Client: The target is an addiction module component, or possibly one domain of it: MNKDLPKVALELWRADALVLFDWLQEIDLNAVPISHPAQKQALMDLLTRLEETDAAVATHEETDAAKAEVSQDMGW

The starting binder is a nanobody, numbered sequentially along its chain: QVQLVESGGGLVQAGGSLRLSCAASGSTSSIQFNGWYRQAPGKERELVAAIYSNSTAAYYADSVKGRFTISRDNAKNTVYLQMNSLKPEDTAVYYCAARLIGGTEKYWGQGTQVTVSS

The two are predicted to dock like this:
């Protein structure tokens, strides 16, 4: 039995990817508020897709710079 | 400083099962990511299954969902890949990988051959 699930392509700015990856790998995913278990699985799947990008090889300095870039004048 | 050693590969008939093991040594308490990858001849290495230290949920590639299960035994510092309902297209060298907290690169095992005959 072969199972090919449909996919969606998404382009992220590198800084967004670095910030998101740093956050998702740091938090306790078992404690994230969810209304359905699929939400946790989707976050785990996203974290794993980011692992396979340049986000996973970023240095601490690059990640800190990305946080500064993303937070600058963006409503936070 | 982590060393990974895979075992459990071999020849199996289609529909059969194998369990791969990945024994880790060294700074194993710092491992944040464990993944099983596979590479068939002429193809790029692909991630098959993964777990993170911050979640009990696991990732699986579409082609193996429902057939493969990744698990970790922290007491033995060993990650497993249970492969059921094997197909000829699962034939590949399987590699385990780890990335440490704060690390910027993965550690890799030597690989173990899985061959599924029809």

Where do they meet?

Consultant: The site is mostly helical, spanning target residues F21 to N30 and K40 to T59, plus a loop near the N-terminus. The binder uses all three CDR loops and some framework. Every structure and outcome here is computed rather than measured, so real binding may differ.

Client: If I introduce A50Y and S55I in CDR2, does binding go down?

Consultant: Yes, predicted binding drops sharply. A50 only grazes target M44 and T48, while S55 rests against target L29. The variant has no reliable pose. Tyrosine may overcrowd the interface, but either replacement could be responsible.

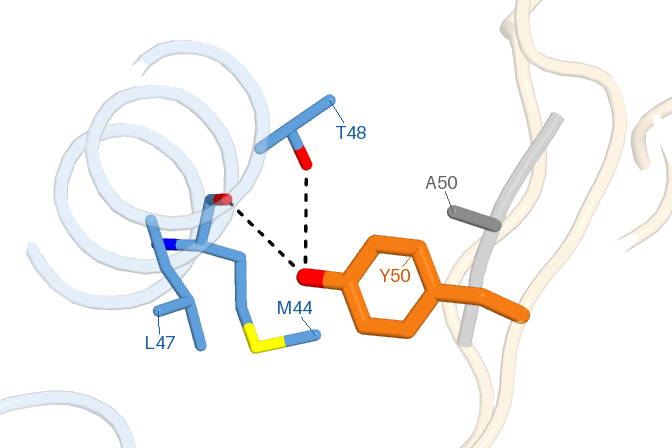
A50Y beside target M44, L47 and T48, with the old side chain gray, the new one orange and target residues blue. Here and below, any dashes link polar atoms that lie close in one sampled model; only those that persist from model to model count as bonds in the text.

Client: Evaluate the effect of A57P, also in CDR2, on affinity.

Consultant: Predicted affinity decreases greatly. Alanine lies against target M44, and with proline no convincing pose emerges. Proline restricts the backbone and lacks an amide hydrogen, so it may distort the loop.

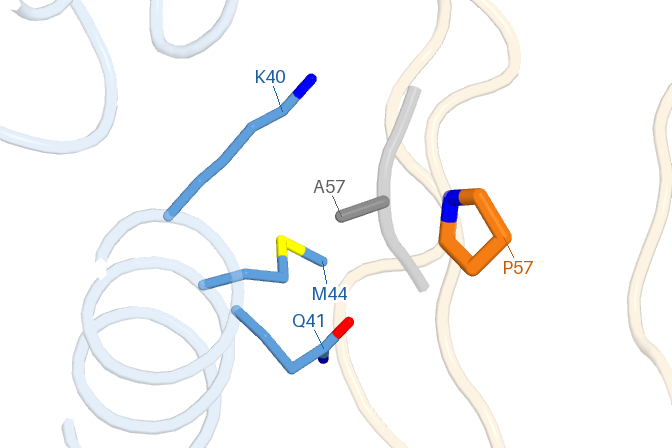
A57P laid onto the earlier design's pose, near target K40, Q41 and M44.

Client: What consequence do S55A and T56D in CDR2 have?

Consultant: Modelled binding becomes stronger, and this pair becomes the running best. A55 still touches target L29. D56 keeps threonine's hydrogen bonds to target N30 and turns a hydrogen bond with target K40 into a salt bridge. That charge pairing plausibly helps, though this round cannot separate the replacements.

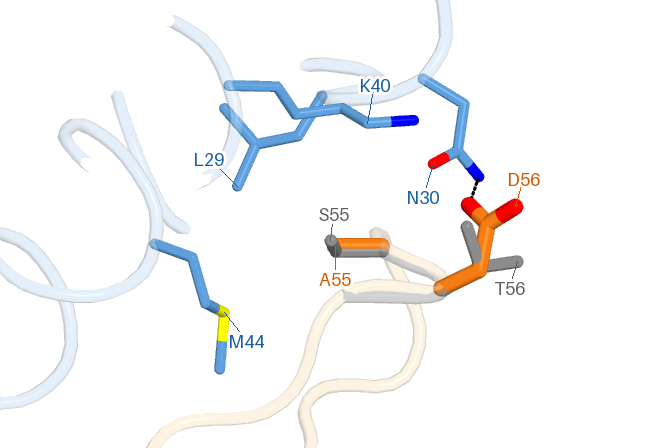
T56D and S55A with target L29, N30, K40 and M44.

Client: If I add N54V and A58T in CDR2, does binding go down?

Consultant: Yes, it is expected to fall steeply, with no dependable pose. N54 hydrogen-bonds to the target backbone at L24, Q25 and I27, which valine's side chain cannot do. A58's backbone bonds to target Q41, so either replacement could be the disruption.

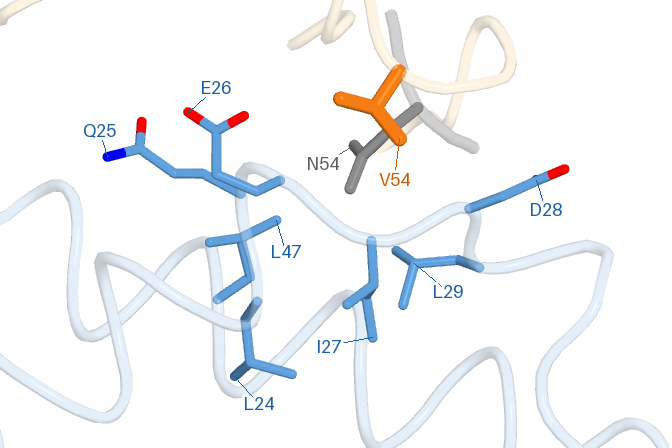
N54V beside target L24 through L29 and L47.

Client: Evaluate F33N in CDR1.

Consultant: Computed affinity decreases greatly. Phenylalanine presses against target E51, whereas asparagine hardly reaches it. Binder Y52 and K106 also stop packing against E51, suggesting that the ring organizes this patch.

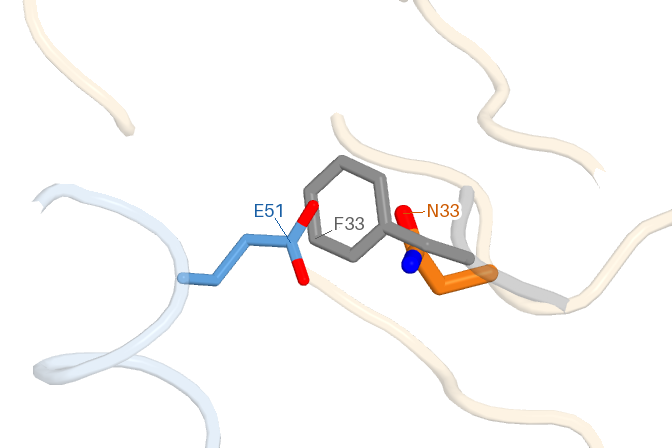
F33N next to target E51.

Client: What does Q32R in CDR1 do to binding?

Consultant: Predicted binding becomes stronger, so R32 joins the running best. Arginine keeps glutamine's hydrogen bond to the backbone of target Q25, adds one to its side chain and forms a salt bridge with target E26. A long, positive side chain seems to suit this acidic edge.

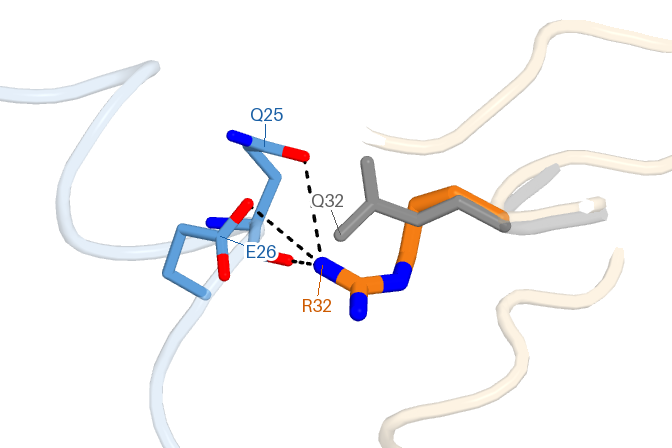
Q32R with target Q25 and E26.

Client: If I introduce R99M in CDR3, does binding go down?

Consultant: Yes, it drops in the prediction. Arginine lies against target F21 and forms a salt bridge with target E51, while neutral methionine merely brushes E51. Binder R32 swings over to E51 and abandons target E26, apparently a poor trade.

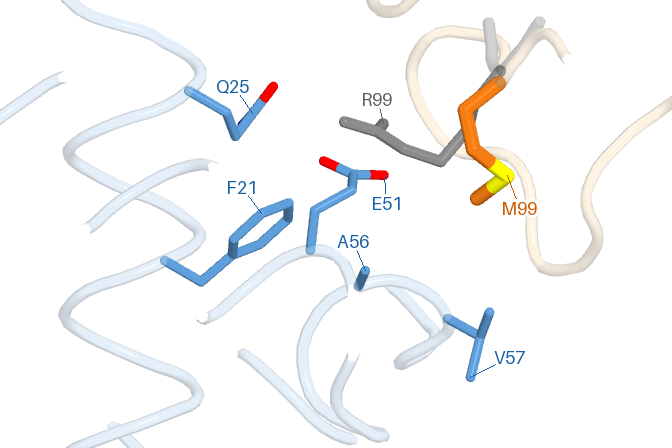
R99M among target F21, Q25, E51, A56 and V57.

Client: Evaluate Y59L in CDR2.

Consultant: Expected affinity decreases greatly. Tyrosine spans D45, T48 and R49 on the target helix. Leucine touches M44 and D45 instead, and probably lacks the reach to cover that surface.

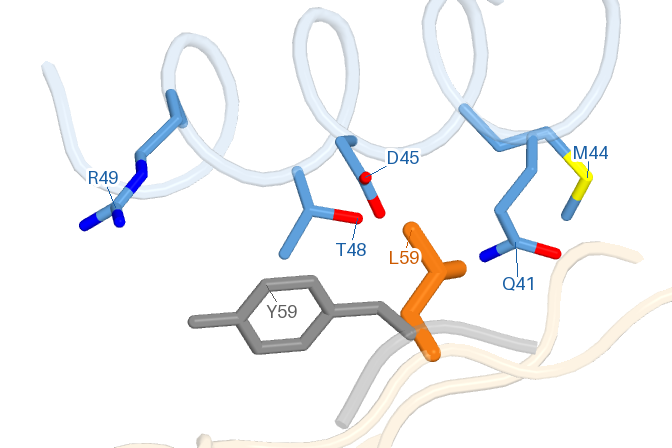
Y59L facing target M44, D45, T48 and R49.

Client: What consequence does R99H have?

Consultant: Modelled binding becomes much weaker. Histidine hydrogen-bonds to target E51 and the backbone of target A56, but the salt bridge and F21 contact disappear. Binder R32 again leaves E26. The contacts don't explain why this fares worse than methionine.

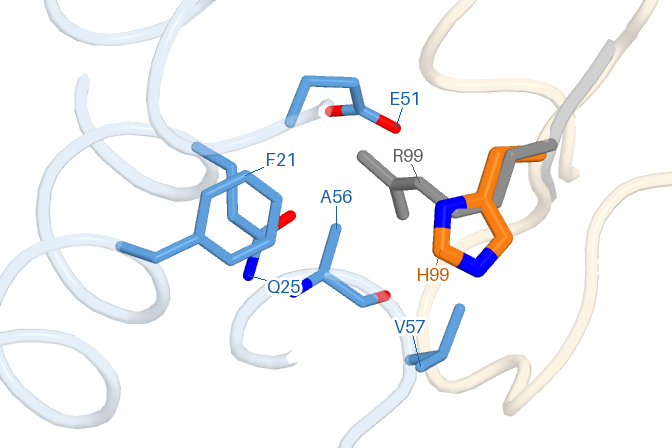
R99H among target F21, Q25, E51, A56 and V57.

Client: If I combine N54W and A57Q, does binding go down?

Consultant: Yes, predicted binding drops sharply. Tryptophan leans on target Q25, L29 and L47 but loses asparagine's bonds to the L24, I27 and L29 backbone. Glutamine keeps the target M44 contact and adds K40 and Q41. The lost hydrogen bonds are a likely cause, though neither replacement is isolated.

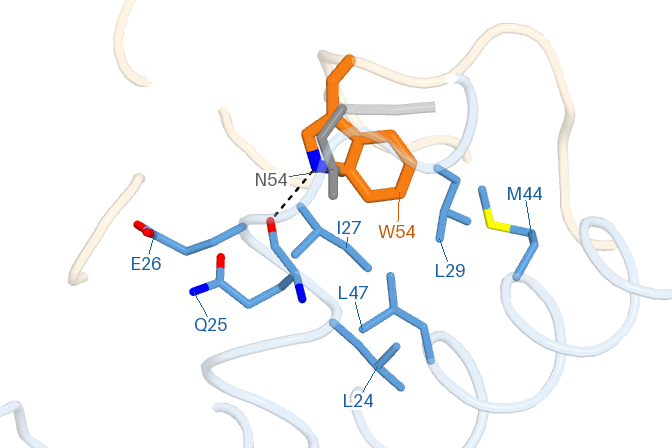
N54W with target L24, Q25, I27, L29 and L47.

Client: Evaluate A57N alone.

Consultant: Computed affinity increases, and N57 is carried into the running best. Asparagine keeps alanine's contact with target M44, packs against target K40 and hydrogen-bonds to its backbone. A short amide appears well placed to reach that main chain.

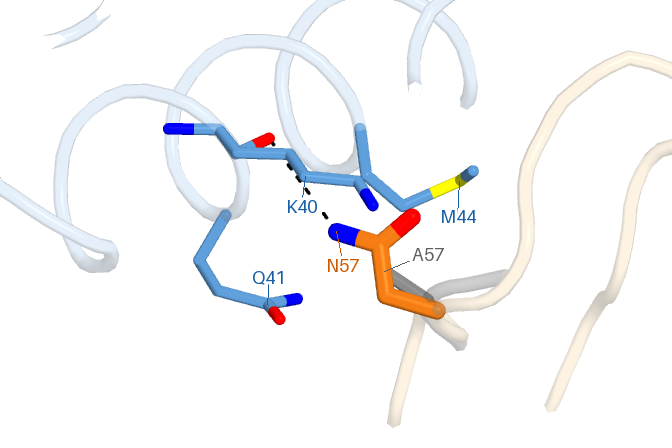
A57N beside target K40, Q41 and M44.

Client: What follows from Y59N?

Consultant: Binding is expected to become weaker. Asparagine hydrogen-bonds to target D45 and still touches T48, but loses tyrosine's hydrogen bond to R49. Binder N57 also lets go of the target K40 backbone. Polarity alone seems not to replace the ring's reach.

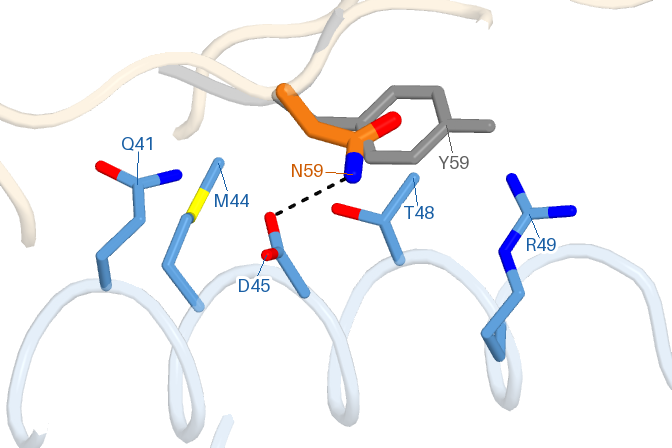
Y59N facing target D45, T48 and R49.

Client: If I introduce N57F in CDR2 and T104L in CDR3, does binding go down?

Consultant: Yes, modelled binding drops. Phenylalanine spreads over target L29, K40, Q41 and M44, but the hydrogen bond to K40 goes, as does binder D56's salt bridge. L104 keeps target T59 and loses target V57. The added nonpolar contact apparently fails to compensate, with each replacement's share unclear.

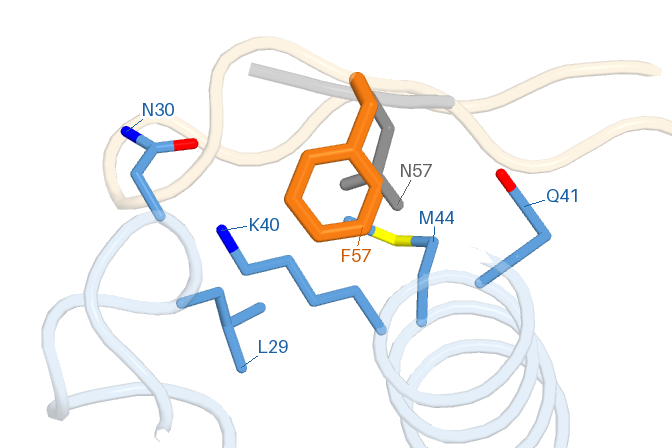
N57F among target L29, K40, Q41 and M44.

Client: Evaluate D56Y.

Consultant: Predicted affinity decreases. Tyrosine preserves the contacts with target N30 but cannot form the salt bridge to target K40, and binder N57 loses its bond there too. This supports a role for negative charge at binder position 56.

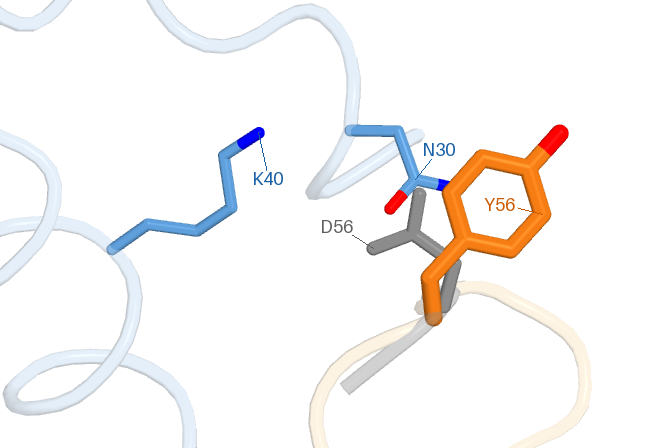
D56Y with target N30 and K40.

Client: What consequence does Y59D have?

Consultant: Computed binding becomes much weaker, and no trustworthy pose remains. Aspartate removes the ring that covers target D45 and T48 and bonds to R49. Its negative charge may also repel D45.

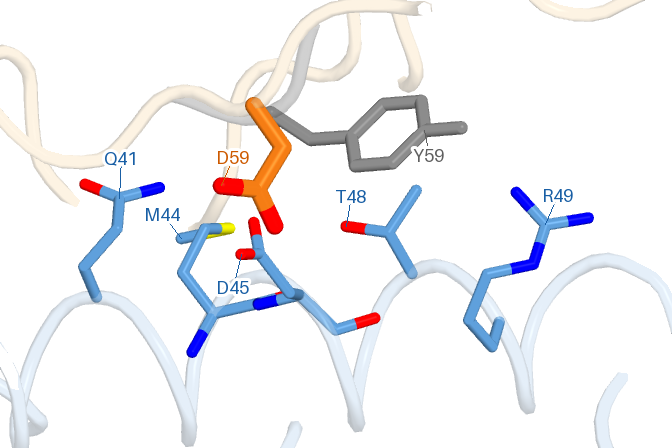
Y59D laid onto the earlier design's pose, near target D45, T48 and R49.

Client: If I introduce Y52W in CDR2, does binding go down?

Consultant: No, predicted binding holds about steady, and the running best keeps tyrosine. Both rings cover target M44, L47, T48 and E51. Tryptophan also reaches F21 and Q25 and hydrogen-bonds to T48 instead of E51, while binder N57 loses its bond to target K40. Gains and losses seem to cancel.

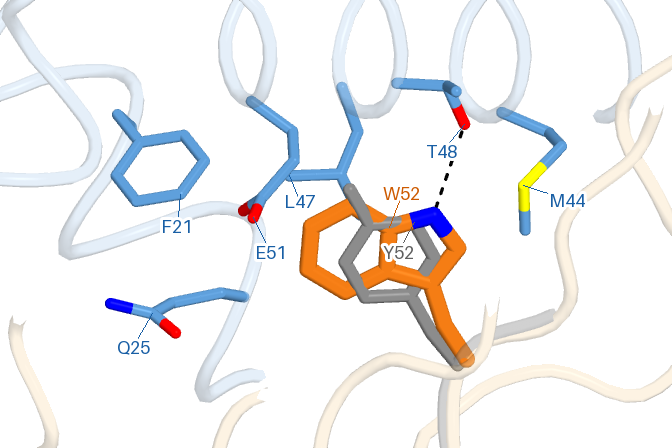
Y52W against target F21, Q25, M44, L47, T48 and E51.

Client: Evaluate R99N.

Consultant: Expected affinity decreases. Asparagine hydrogen-bonds to target E51 but gives up the salt bridge and the F21 contact, and binder R32 again shifts toward E51. Every replacement here loses arginine's length and dependable positive charge, which probably both matter.

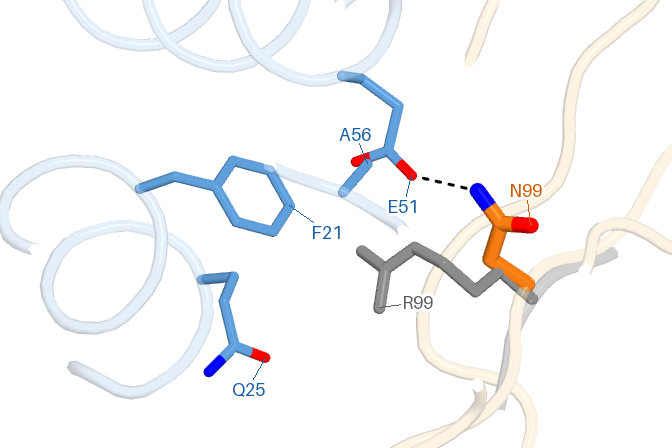
R99N among target F21, Q25, E51 and A56.

Client: Which design is best overall?

Consultant: The one carrying Q32R, S55A, T56D and A57N. Its modelled interface is confident, and it is predicted to bind far better than the start: QVQLVESGGGLVQAGGSLRLSCAASGSTSSIRFNGWYRQAPGKERELVAAIYSNADNAYYADSVKGRFTISRDNAKNTVYLQMNSLKPEDTAVYYCAARLIGGTEKYWGQGTQVTVSS

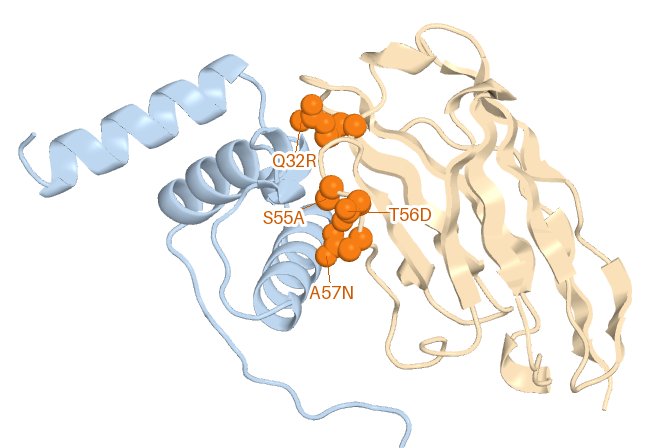
The whole final complex, target pale blue and binder pale orange, with side chains that differ from the start as orange spheres.

Client: What does this target want from a binder?

Consultant: The predictions favor complementary charges around an aromatic center. Binder R32 pairs with target E26, binder R99 and K106 with target E51, and binder D56 with target K40. At the center, they favor F33 against target E51, tyrosine or tryptophan at binder position 52 over target M44, L47 and T48, and Y59 reaching from target D45 to R49. Short amides at binder positions 54 and 57 can bond to the target backbone, though N54 is only ever replaced alongside another residue.

The predictions disfavor removing the charge at binder position 56 or 99, shrinking the rings at 33 or 59, and putting proline at 57. Extra bulk at 50, 54, 55 or 57 also calls for caution when it adds no polar partner, though that evidence comes from paired replacements.